The target is ribonuclease H from Paracoccaceae, a member of the enzyme family that cuts the RNA strand of RNA–DNA hybrids; the chain shown may be one domain of the full protein.

Target sequence: MNKAMTAALPPVPTCIVIYTGSSCQTQSEVGGHAAILCRYIDGELAKRMDRTGGDAQTTNNRMDMVAVIEGLKQIKLDEALPIFIVCGAQIIVRGMTEWLPGWIAKGWCNGKGEKIGNVDLWQEIIELCNGLNVTFLHASGHSGGPLQEEAHRLAVKARGQRKTRNVKFIKGEPA

The binder is a nanobody, a single antibody domain that meets its target mainly through three loops, CDR1, CDR2 and CDR3.

Starting nanobody sequence: EVQLVESGGGVVQPGGSLRLSCVASRISISNLVMAWYRQTPGNQRDWLATIADNDNTYYADSVKGRFTVSRDNAKNTVYLQMNSLRPEDTALYYCRDANSDYWGQGTLVTVSS

Structure prediction before any mutation:
Amino acid sequence: MNKAMTAALPPVPTCIVIYTGSSCQTQSEVGGHAAILCRYIDGELAKRMDRTGGDAQTTNNRMDMVAVIEGLKQIKLDEALPIFIVCGAQIIVRGMTEWLPGWIAKGWCNGKGEKIGNVDLWQEIIELCNGLNVTFLHASGHSGGPLQEEAHRLAVKARGQRKTRNVKFIKGEPA
Amino acid sequence: EVQLVESGGGVVQPGGSLRLSCVASRISISNLVMAWYRQTPGNQRDWLATIADNDNTYYADSVKGRFTVSRDNAKNTVYLQMNSLRPEDTALYYCRDANSDYWGQGTLVTVSS
Repeated sequence: MNKAMTAALPPVPTCIVIYTGSSCQTQSEVGGHAAILCRYIDGELAKRMDRTGGDAQTTNNRMDMVAVIEGLKQIKLDEALPIFIVCGAQIIVRGMTEWLPGWIAKGWCNGKGEKIGNVDLWQEIIELCNGLNVTFLHASGHSGGPLQEEAHRLAVKARGQRKTRNVKFIKGEPA
Repeated sequence: EVQLVESGGGVVQPGGSLRLSCVASRISISNLVMAWYRQTPGNQRDWLATIADNDNTYYADSVKGRFTVSRDNAKNTVYLQMNSLRPEDTALYYCRDANSDYWGQGTLVTVSS
């Protein structure tokens, strides 16, 4: 019995899980992002694809959101499987699950009437989720498991790349 | 550390019903994705049901229509209502916090005539 395999169990056996990671060097503002997309069928990993990219001038929050966006862009139109997006950043999960209605009602402004940050990215995430069954999960510490940790490592490695690229299909190439 | 405690298992005749509970401590379940699994000796844990933080539910084909997952955030408890029980439902039943991958100790259900 291999205990390492239990750390990667999906929330439901047949679904898509997108593990997201980011990194940004504060002084240089050089950032990286990563999304590891895993399609599970009956509890077995059927397909894995990694997306990574960089930005020469960015922030951690923007890279977290770009990781989500780049993962969602790989999802086909009319995907019927549930999609779980694993985020290390609580701001994305709380934004999508509790803050959005208030922001939209106030024209994307905080309580002082100031525009909230990253409205462009929030709006893009909303648009990409339209028509899909998406759930956002926060995973802190080791709770996201090896793939969440790997998404972070890929993001660190990707810092400074000028554009997003698919790294490779790791398992279960398209039929 | 987070603790999940299952209860409500027991011995029941085929066709009977049981309600399992999973009480969480040191973590609120209100924003968690929670799941139920079961295990028979010598086998991997089988997934049964998942309830997402938005209350969307998912079921294994083997239990769909017979089992219902629900939660009561005020009691910090997830439930599994099991109806029309069959001998093959005999197993140790676990709940899981899918966000943090914590598991309970399990509660035993025996379905026998």

Residues are numbered sequentially along each chain, so the nanobody numbers do not follow an antibody numbering scheme. Every structure and every change in binding described here is a computational prediction, and none has been confirmed by measurement.

In its modelled pose, the starting nanobody sits across three neighboring parts of the target: the loop from Ala8 to Pro13, the strand from Asn133 to Ala139, and the helix that carries Gln90, Val93, Arg94, Thr97 and Glu98. From CDR2, Tyr58 packs against target Val12, Pro82 and Phe84 and hydrogen-bonds to Asn133, while Thr50 packs on Val12 and hydrogen-bonds to the backbone of Pro11. From CDR3, Arg96 packs on Leu9 and hydrogen-bonds to the backbone of Leu9 and Pro10; Asn99 packs on Leu137 and hydrogen-bonds to the backbone of His138. Val33 of CDR1 also rests on Leu137. Two framework tryptophans complete the contact, Trp47 on Val12 and Pro13, and Trp103 on Leu9.

Each mutant below is compared with the running best, which at first is the starting nanobody. A mutant predicted to bind more tightly becomes the running best, and later substitutions are added to it.

The first mutant carries N31F, in CDR1. It is predicted to bind more tightly and becomes the running best. Asn31 has no lasting contact with the target, whereas Phe31 packs against Glu98 on the target's helix. The binder's Ala98, in CDR3, also comes to rest on Pro11. A likely reason for the gain is size: the large aromatic ring covers target surface that the small polar side chain leaves open.

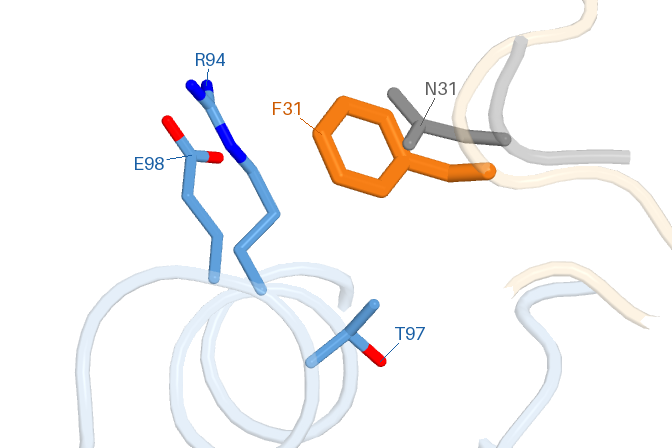
Close-up of N31F, with the old side chain in gray, the new one in orange and target residues Arg94, Thr97 and Glu98 in blue. Here and below, any dashes link polar atoms that lie close in one sampled model; some don't hold up in repeat predictions, and the text doesn't count them.

Next comes Y58G, in CDR2. This mutant is predicted to bind far more weakly, so the running best stands. Tyr58 packs on target Val12, Pro82 and Phe84 and hydrogen-bonds to Asn133. Glycine has no side chain to do any of this, which probably accounts for much of the loss. The model does not settle on a trustworthy pose for the mutant, so its remaining contacts cannot be read.

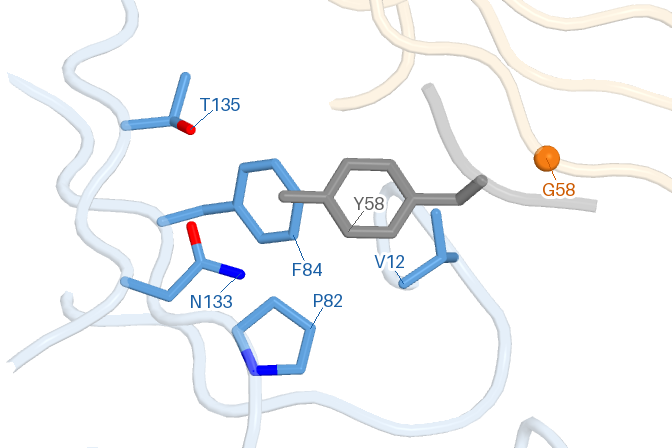
Close-up of Y58G beside target residues Val12, Pro82, Phe84, Asn133 and Thr135.

Two substitutions arrive together in the next mutant, V33I in CDR1 and S100T in CDR3. The pair is predicted to impair binding severely and is not kept. Yet the contacts appear to grow: Val33 touches Leu137 alone, while Ile33 reaches Pro11, Phe84 and Leu137, and Thr100 packs on Ser143, which Ser100 only grazes. The contact list therefore does not explain the result. Both new side chains are bulkier, so crowding is one possibility, but nothing here separates the two substitutions.

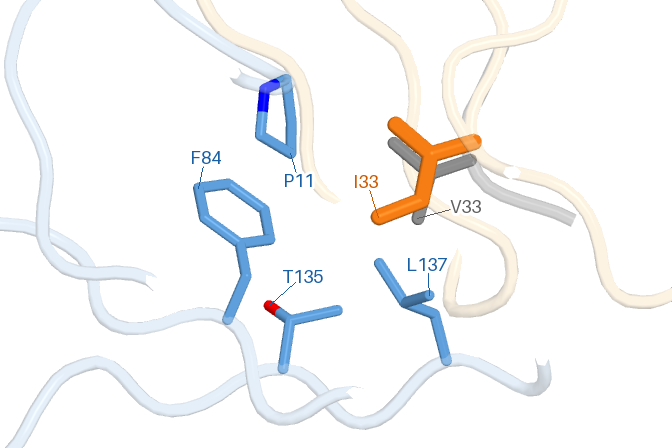
Close-up of V33I beside target residues Pro11, Phe84, Thr135 and Leu137.

Another pair follows: Y58N in CDR2 and Y102L in CDR3. Together they are predicted to impair binding, and the running best is unchanged. Asn58 still packs on target Val12, but the contacts with Pro82 and Phe84 and the hydrogen bond to Asn133 are gone. Residue 102 has no steady target contact as either tyrosine or leucine, though the binder's Tyr37 loses its packing on Leu9. The smaller, non-aromatic side chain at 58 may well contribute to the loss, but Y102L cannot be excluded.

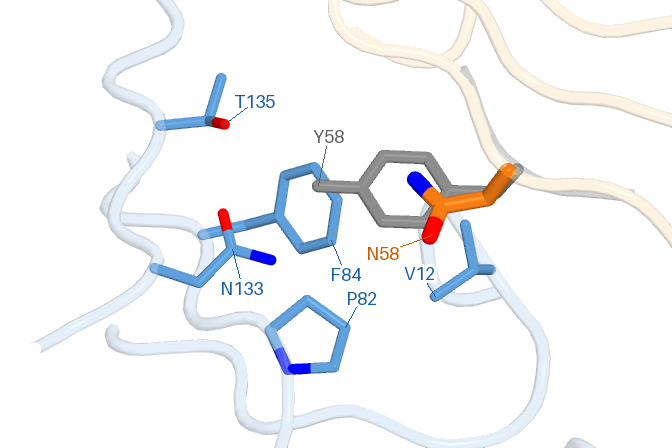
Close-up of Y58N beside target residues Val12, Pro82, Phe84, Asn133 and Thr135.

D101E, in CDR3, is predicted to leave binding about the same, so it is not carried forward. Asp101 lies only at the fringe of target Ala7 and Ala8, and Glu101 has no steady contact. The pose shifts, however. Phe31 gains packing on Gln90 and Val93 and a backbone-to-backbone hydrogen bond with His138, while the side chains of Arg96 and Asn99 lose their hydrogen bonds to the backbone of Pro10 and His138, respectively. These gains and losses may roughly cancel.

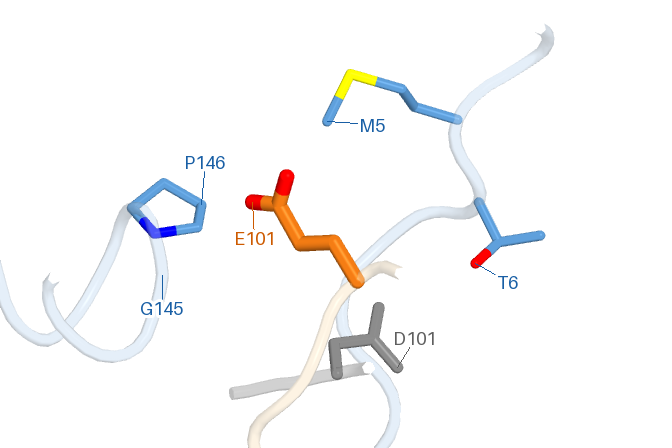
Close-up of D101E, with the old binder laid onto the new pose, beside target residues Met5, Thr6, Gly145 and Pro146.

The next mutant combines S30R in CDR1 with D53N in CDR2. It is predicted to improve binding and becomes the running best. Ser30 makes no steady contact, but Arg30 forms a salt bridge with target Glu98, despite lying close to the like charge of Arg94. Asp53 skirts several target residues without settling on any; Asn53 hydrogen-bonds to the backbone of Phe136. The same exchange of contacts around Phe31, Arg96 and Asn99 appears as in the D101E mutant. The opposite charges of Arg30 and Glu98 offer a plausible reason for improvement, but the separate shares of S30R and D53N remain unknown.

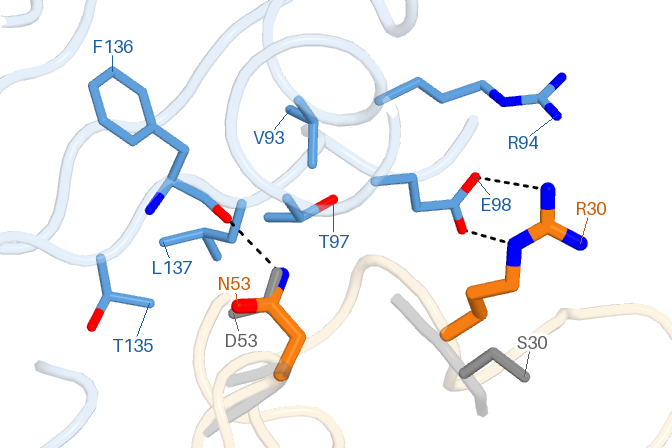
Close-up of D53N and S30R beside target residues Val93, Arg94, Thr97, Glu98, Thr135, Phe136 and Leu137.

With Arg30, Phe31 and Asn53 now in place, Y58E returns to the CDR2 tyrosine. The mutant is predicted to bind far more weakly and is set aside. Glu58 keeps some packing on target Val12 but loses Pro82, Phe84 and the hydrogen bond to Asn133. A charged side chain is probably a poor replacement for an aromatic ring against this largely nonpolar patch.

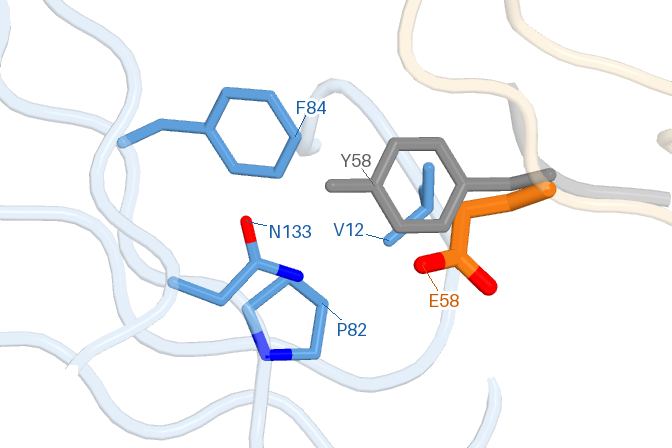
Close-up of Y58E beside target residues Val12, Pro82, Phe84 and Asn133.

Y102F, near the end of CDR3, is predicted to make little difference to binding, and the running best stays as it is. Tyr102 only brushes target Ser143, and Phe102 has no steady contact at all. The substitution removes a hydroxyl group and keeps the ring, so that hydroxyl probably matters little to binding here.

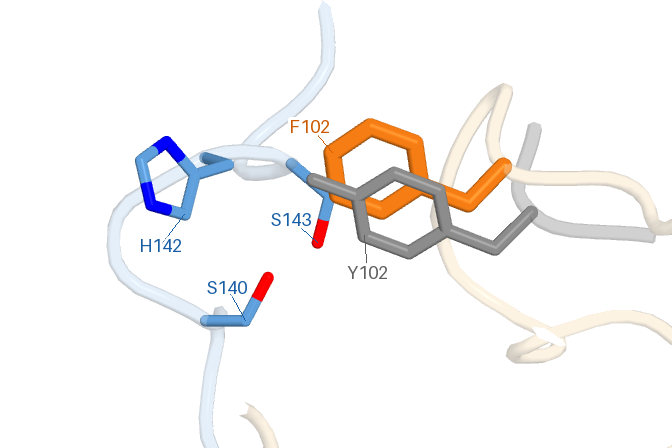
Close-up of Y102F beside target residues Ser140, His142 and Ser143.

F31G in CDR1 and N53D in CDR2 are tried together. This mutant is predicted to bind more weakly and is not adopted. Phe31 packs on target Gln90, Val93, Arg94 and Glu98 and shares a backbone-to-backbone hydrogen bond with His138; Gly31 is left with a marginal approach to Leu137. Asp53 lacks the hydrogen bond that Asn53 makes to the backbone of Phe136. Arg30 also loses its salt bridge with Glu98, although Arg96 and Asn99 regain hydrogen bonds to the backbone of Pro10 and His138. Loss of the aromatic ring is a reasonable suspect, but the two substitutions are not separated.

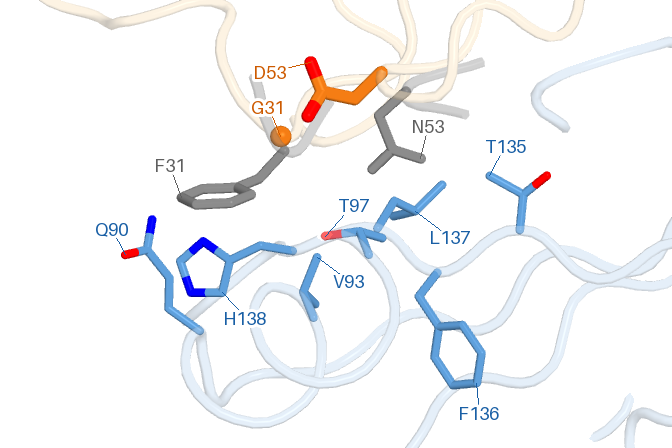
Close-up of F31G and N53D beside target residues Gln90, Val93, Thr97, Thr135, Phe136, Leu137 and His138.

R96Y, in CDR3, is predicted to leave binding about level, so Arg96 stays. Arg96 packs on target Leu9 and hydrogen-bonds to its backbone; Tyr96 keeps the packing without the hydrogen bond. Elsewhere, Asn99 gains a hydrogen bond to the backbone of His138 and Asp101 packs on Ala8, while Phe31 gives up its packing on Gln90 and its backbone hydrogen bond. The large aromatic side chain seems able to stand in for arginine by preserving the contact with Leu9.

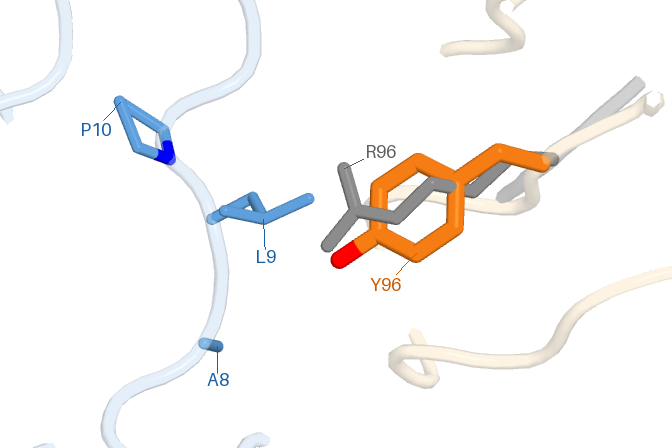
Close-up of R96Y beside target residues Ala8, Leu9 and Pro10.

A98V, also in CDR3, is predicted to improve binding, and this mutant becomes the running best. Both Ala98 and Val98 pack on target Pro11, so the partner is the same. Valine is larger and still nonpolar, and may simply cover the proline better. Asn99 also gains its hydrogen bond to the backbone of His138, while Phe31 loses its packing on Gln90 and its own backbone hydrogen bond with His138.

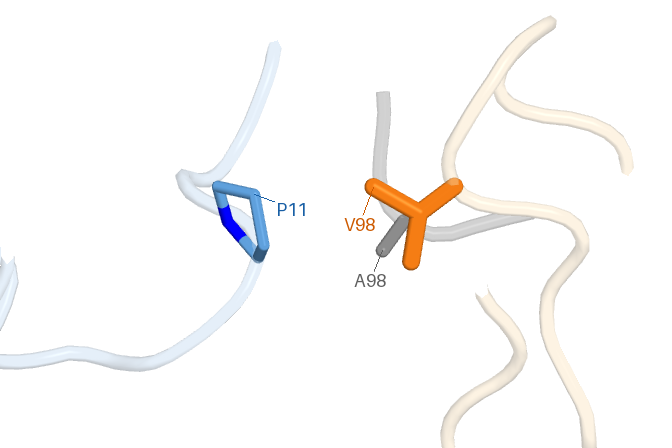
Close-up of A98V beside target residue Pro11.

For N54T, in CDR2, the prediction is essentially no change in binding, and the substitution is not kept. Asn54 lies at the margin of target Val134 and Thr135, and Thr54 comes only marginally near Thr135. Phe31 loses its packing on Glu98, and the binder's Asn56 loses a hydrogen bond to Asn133. With so little contact at position 54 to begin with, a modest change of side chain probably has little to disturb.

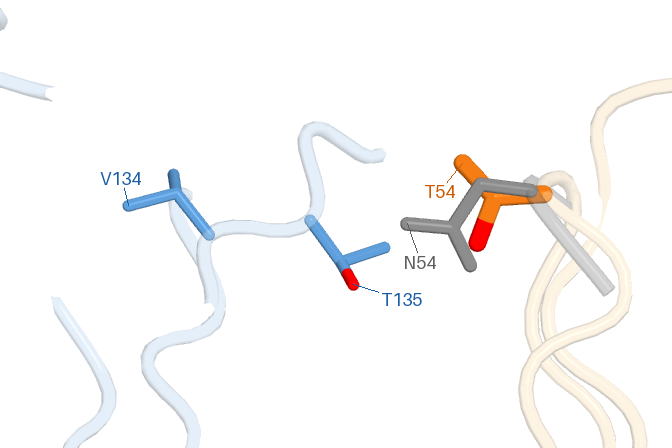
Close-up of N54T beside target residues Val134 and Thr135.

Y58K places a positive charge at the CDR2 tyrosine. It is predicted to impair binding severely, leaving the running best in place. Lys58 still packs on target Val12, but contact with Pro82 and Phe84 disappears, as do the hydrogen bonds to Asn133 from both position 58 and Asn56. Lysine is long, but its charged, flexible chain is probably no substitute for a tyrosine ring on this surface.

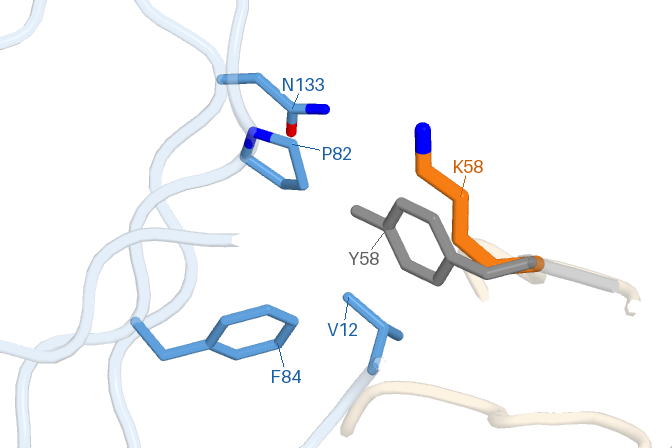
Close-up of Y58K beside target residues Val12, Pro82, Phe84 and Asn133.

R96N revisits CDR3 with a shorter polar side chain. The mutant is predicted to bind much more weakly and is rejected. Asn96 has no steady target contact, so both the packing on Leu9 and the hydrogen bond to its backbone are lost. The disturbance spreads: Tyr58 loses its hydrogen bond to Asn133, and Asn99 leaves Leu137 and His138 to pack on Val86, while Phe31 regains Gln90. Asparagine is probably too small to replace arginine at Leu9.

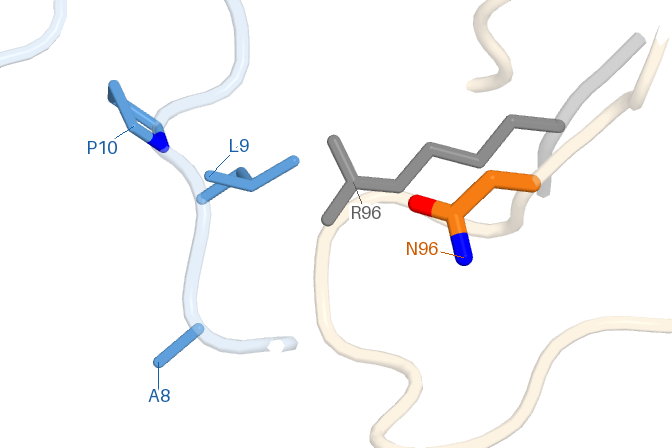
Close-up of R96N beside target residues Ala8, Leu9 and Pro10.

N54S, again in CDR2, is predicted to bind about as well as the running best, which is retained. Ser54 has no steady contact in place of asparagine's marginal one, and Asn56 again loses its hydrogen bond to Asn133. As with threonine, the likely reason is that position 54 contributes little.

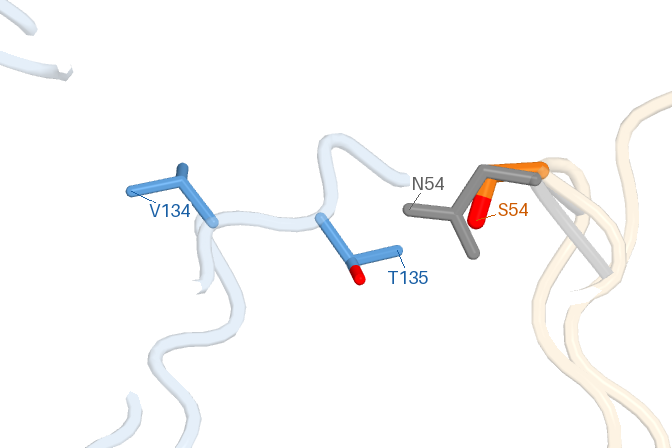
Close-up of N54S beside target residues Val134 and Thr135.

The overall best design therefore carries S30R, N31F, D53N and A98V, and is predicted to bind far more tightly than the starting nanobody.

Final nanobody sequence: EVQLVESGGGVVQPGGSLRLSCVASRISIRFLVMAWYRQTPGNQRDWLATIANNDNTYYADSVKGRFTVSRDNAKNTVYLQMNSLRPEDTALYYCRDVNSDYWGQGTLVTVSS

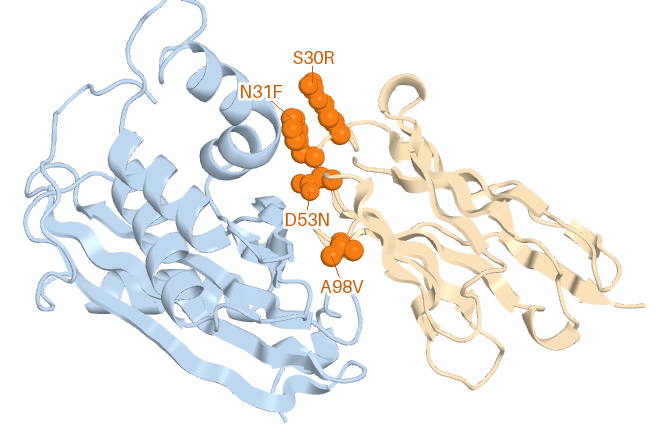
The whole final complex, with the target in pale blue, the binder in pale orange and the side chains that differ from the start shown as orange spheres.

Taken together, the predictions favor a binder that places a tyrosine at position 58, against target Val12, Pro82 and Phe84 and within hydrogen-bonding reach of Asn133. Glycine, glutamate and lysine there are all predicted to be far worse, and asparagine worse when paired with Y102L. Position 96 needs a side chain large enough to hold Leu9: arginine and tyrosine serve about equally, while asparagine is best avoided. Facing Pro11, position 98 favors valine over alanine.

Along the target's helix, phenylalanine at 31 is favored over asparagine, and glycine there looks unwise, though it was tried only alongside N53D. Arginine at 30, opposite Glu98, and asparagine at 53, near the Phe136 backbone, are favored as a pair; their individual worth is unresolved. Valine at 33 and serine at 100 are best not enlarged together, since the predictions do not show which change does the harm. Positions 54, 101 and 102 tolerate the close replacements tried singly, so they offer little predicted gain from such changes. Thr50, Asn99 and the framework residues Tyr37, Trp47 and Trp103 also touch the target in the final model, but were never varied, so their importance is only suggested by their contacts.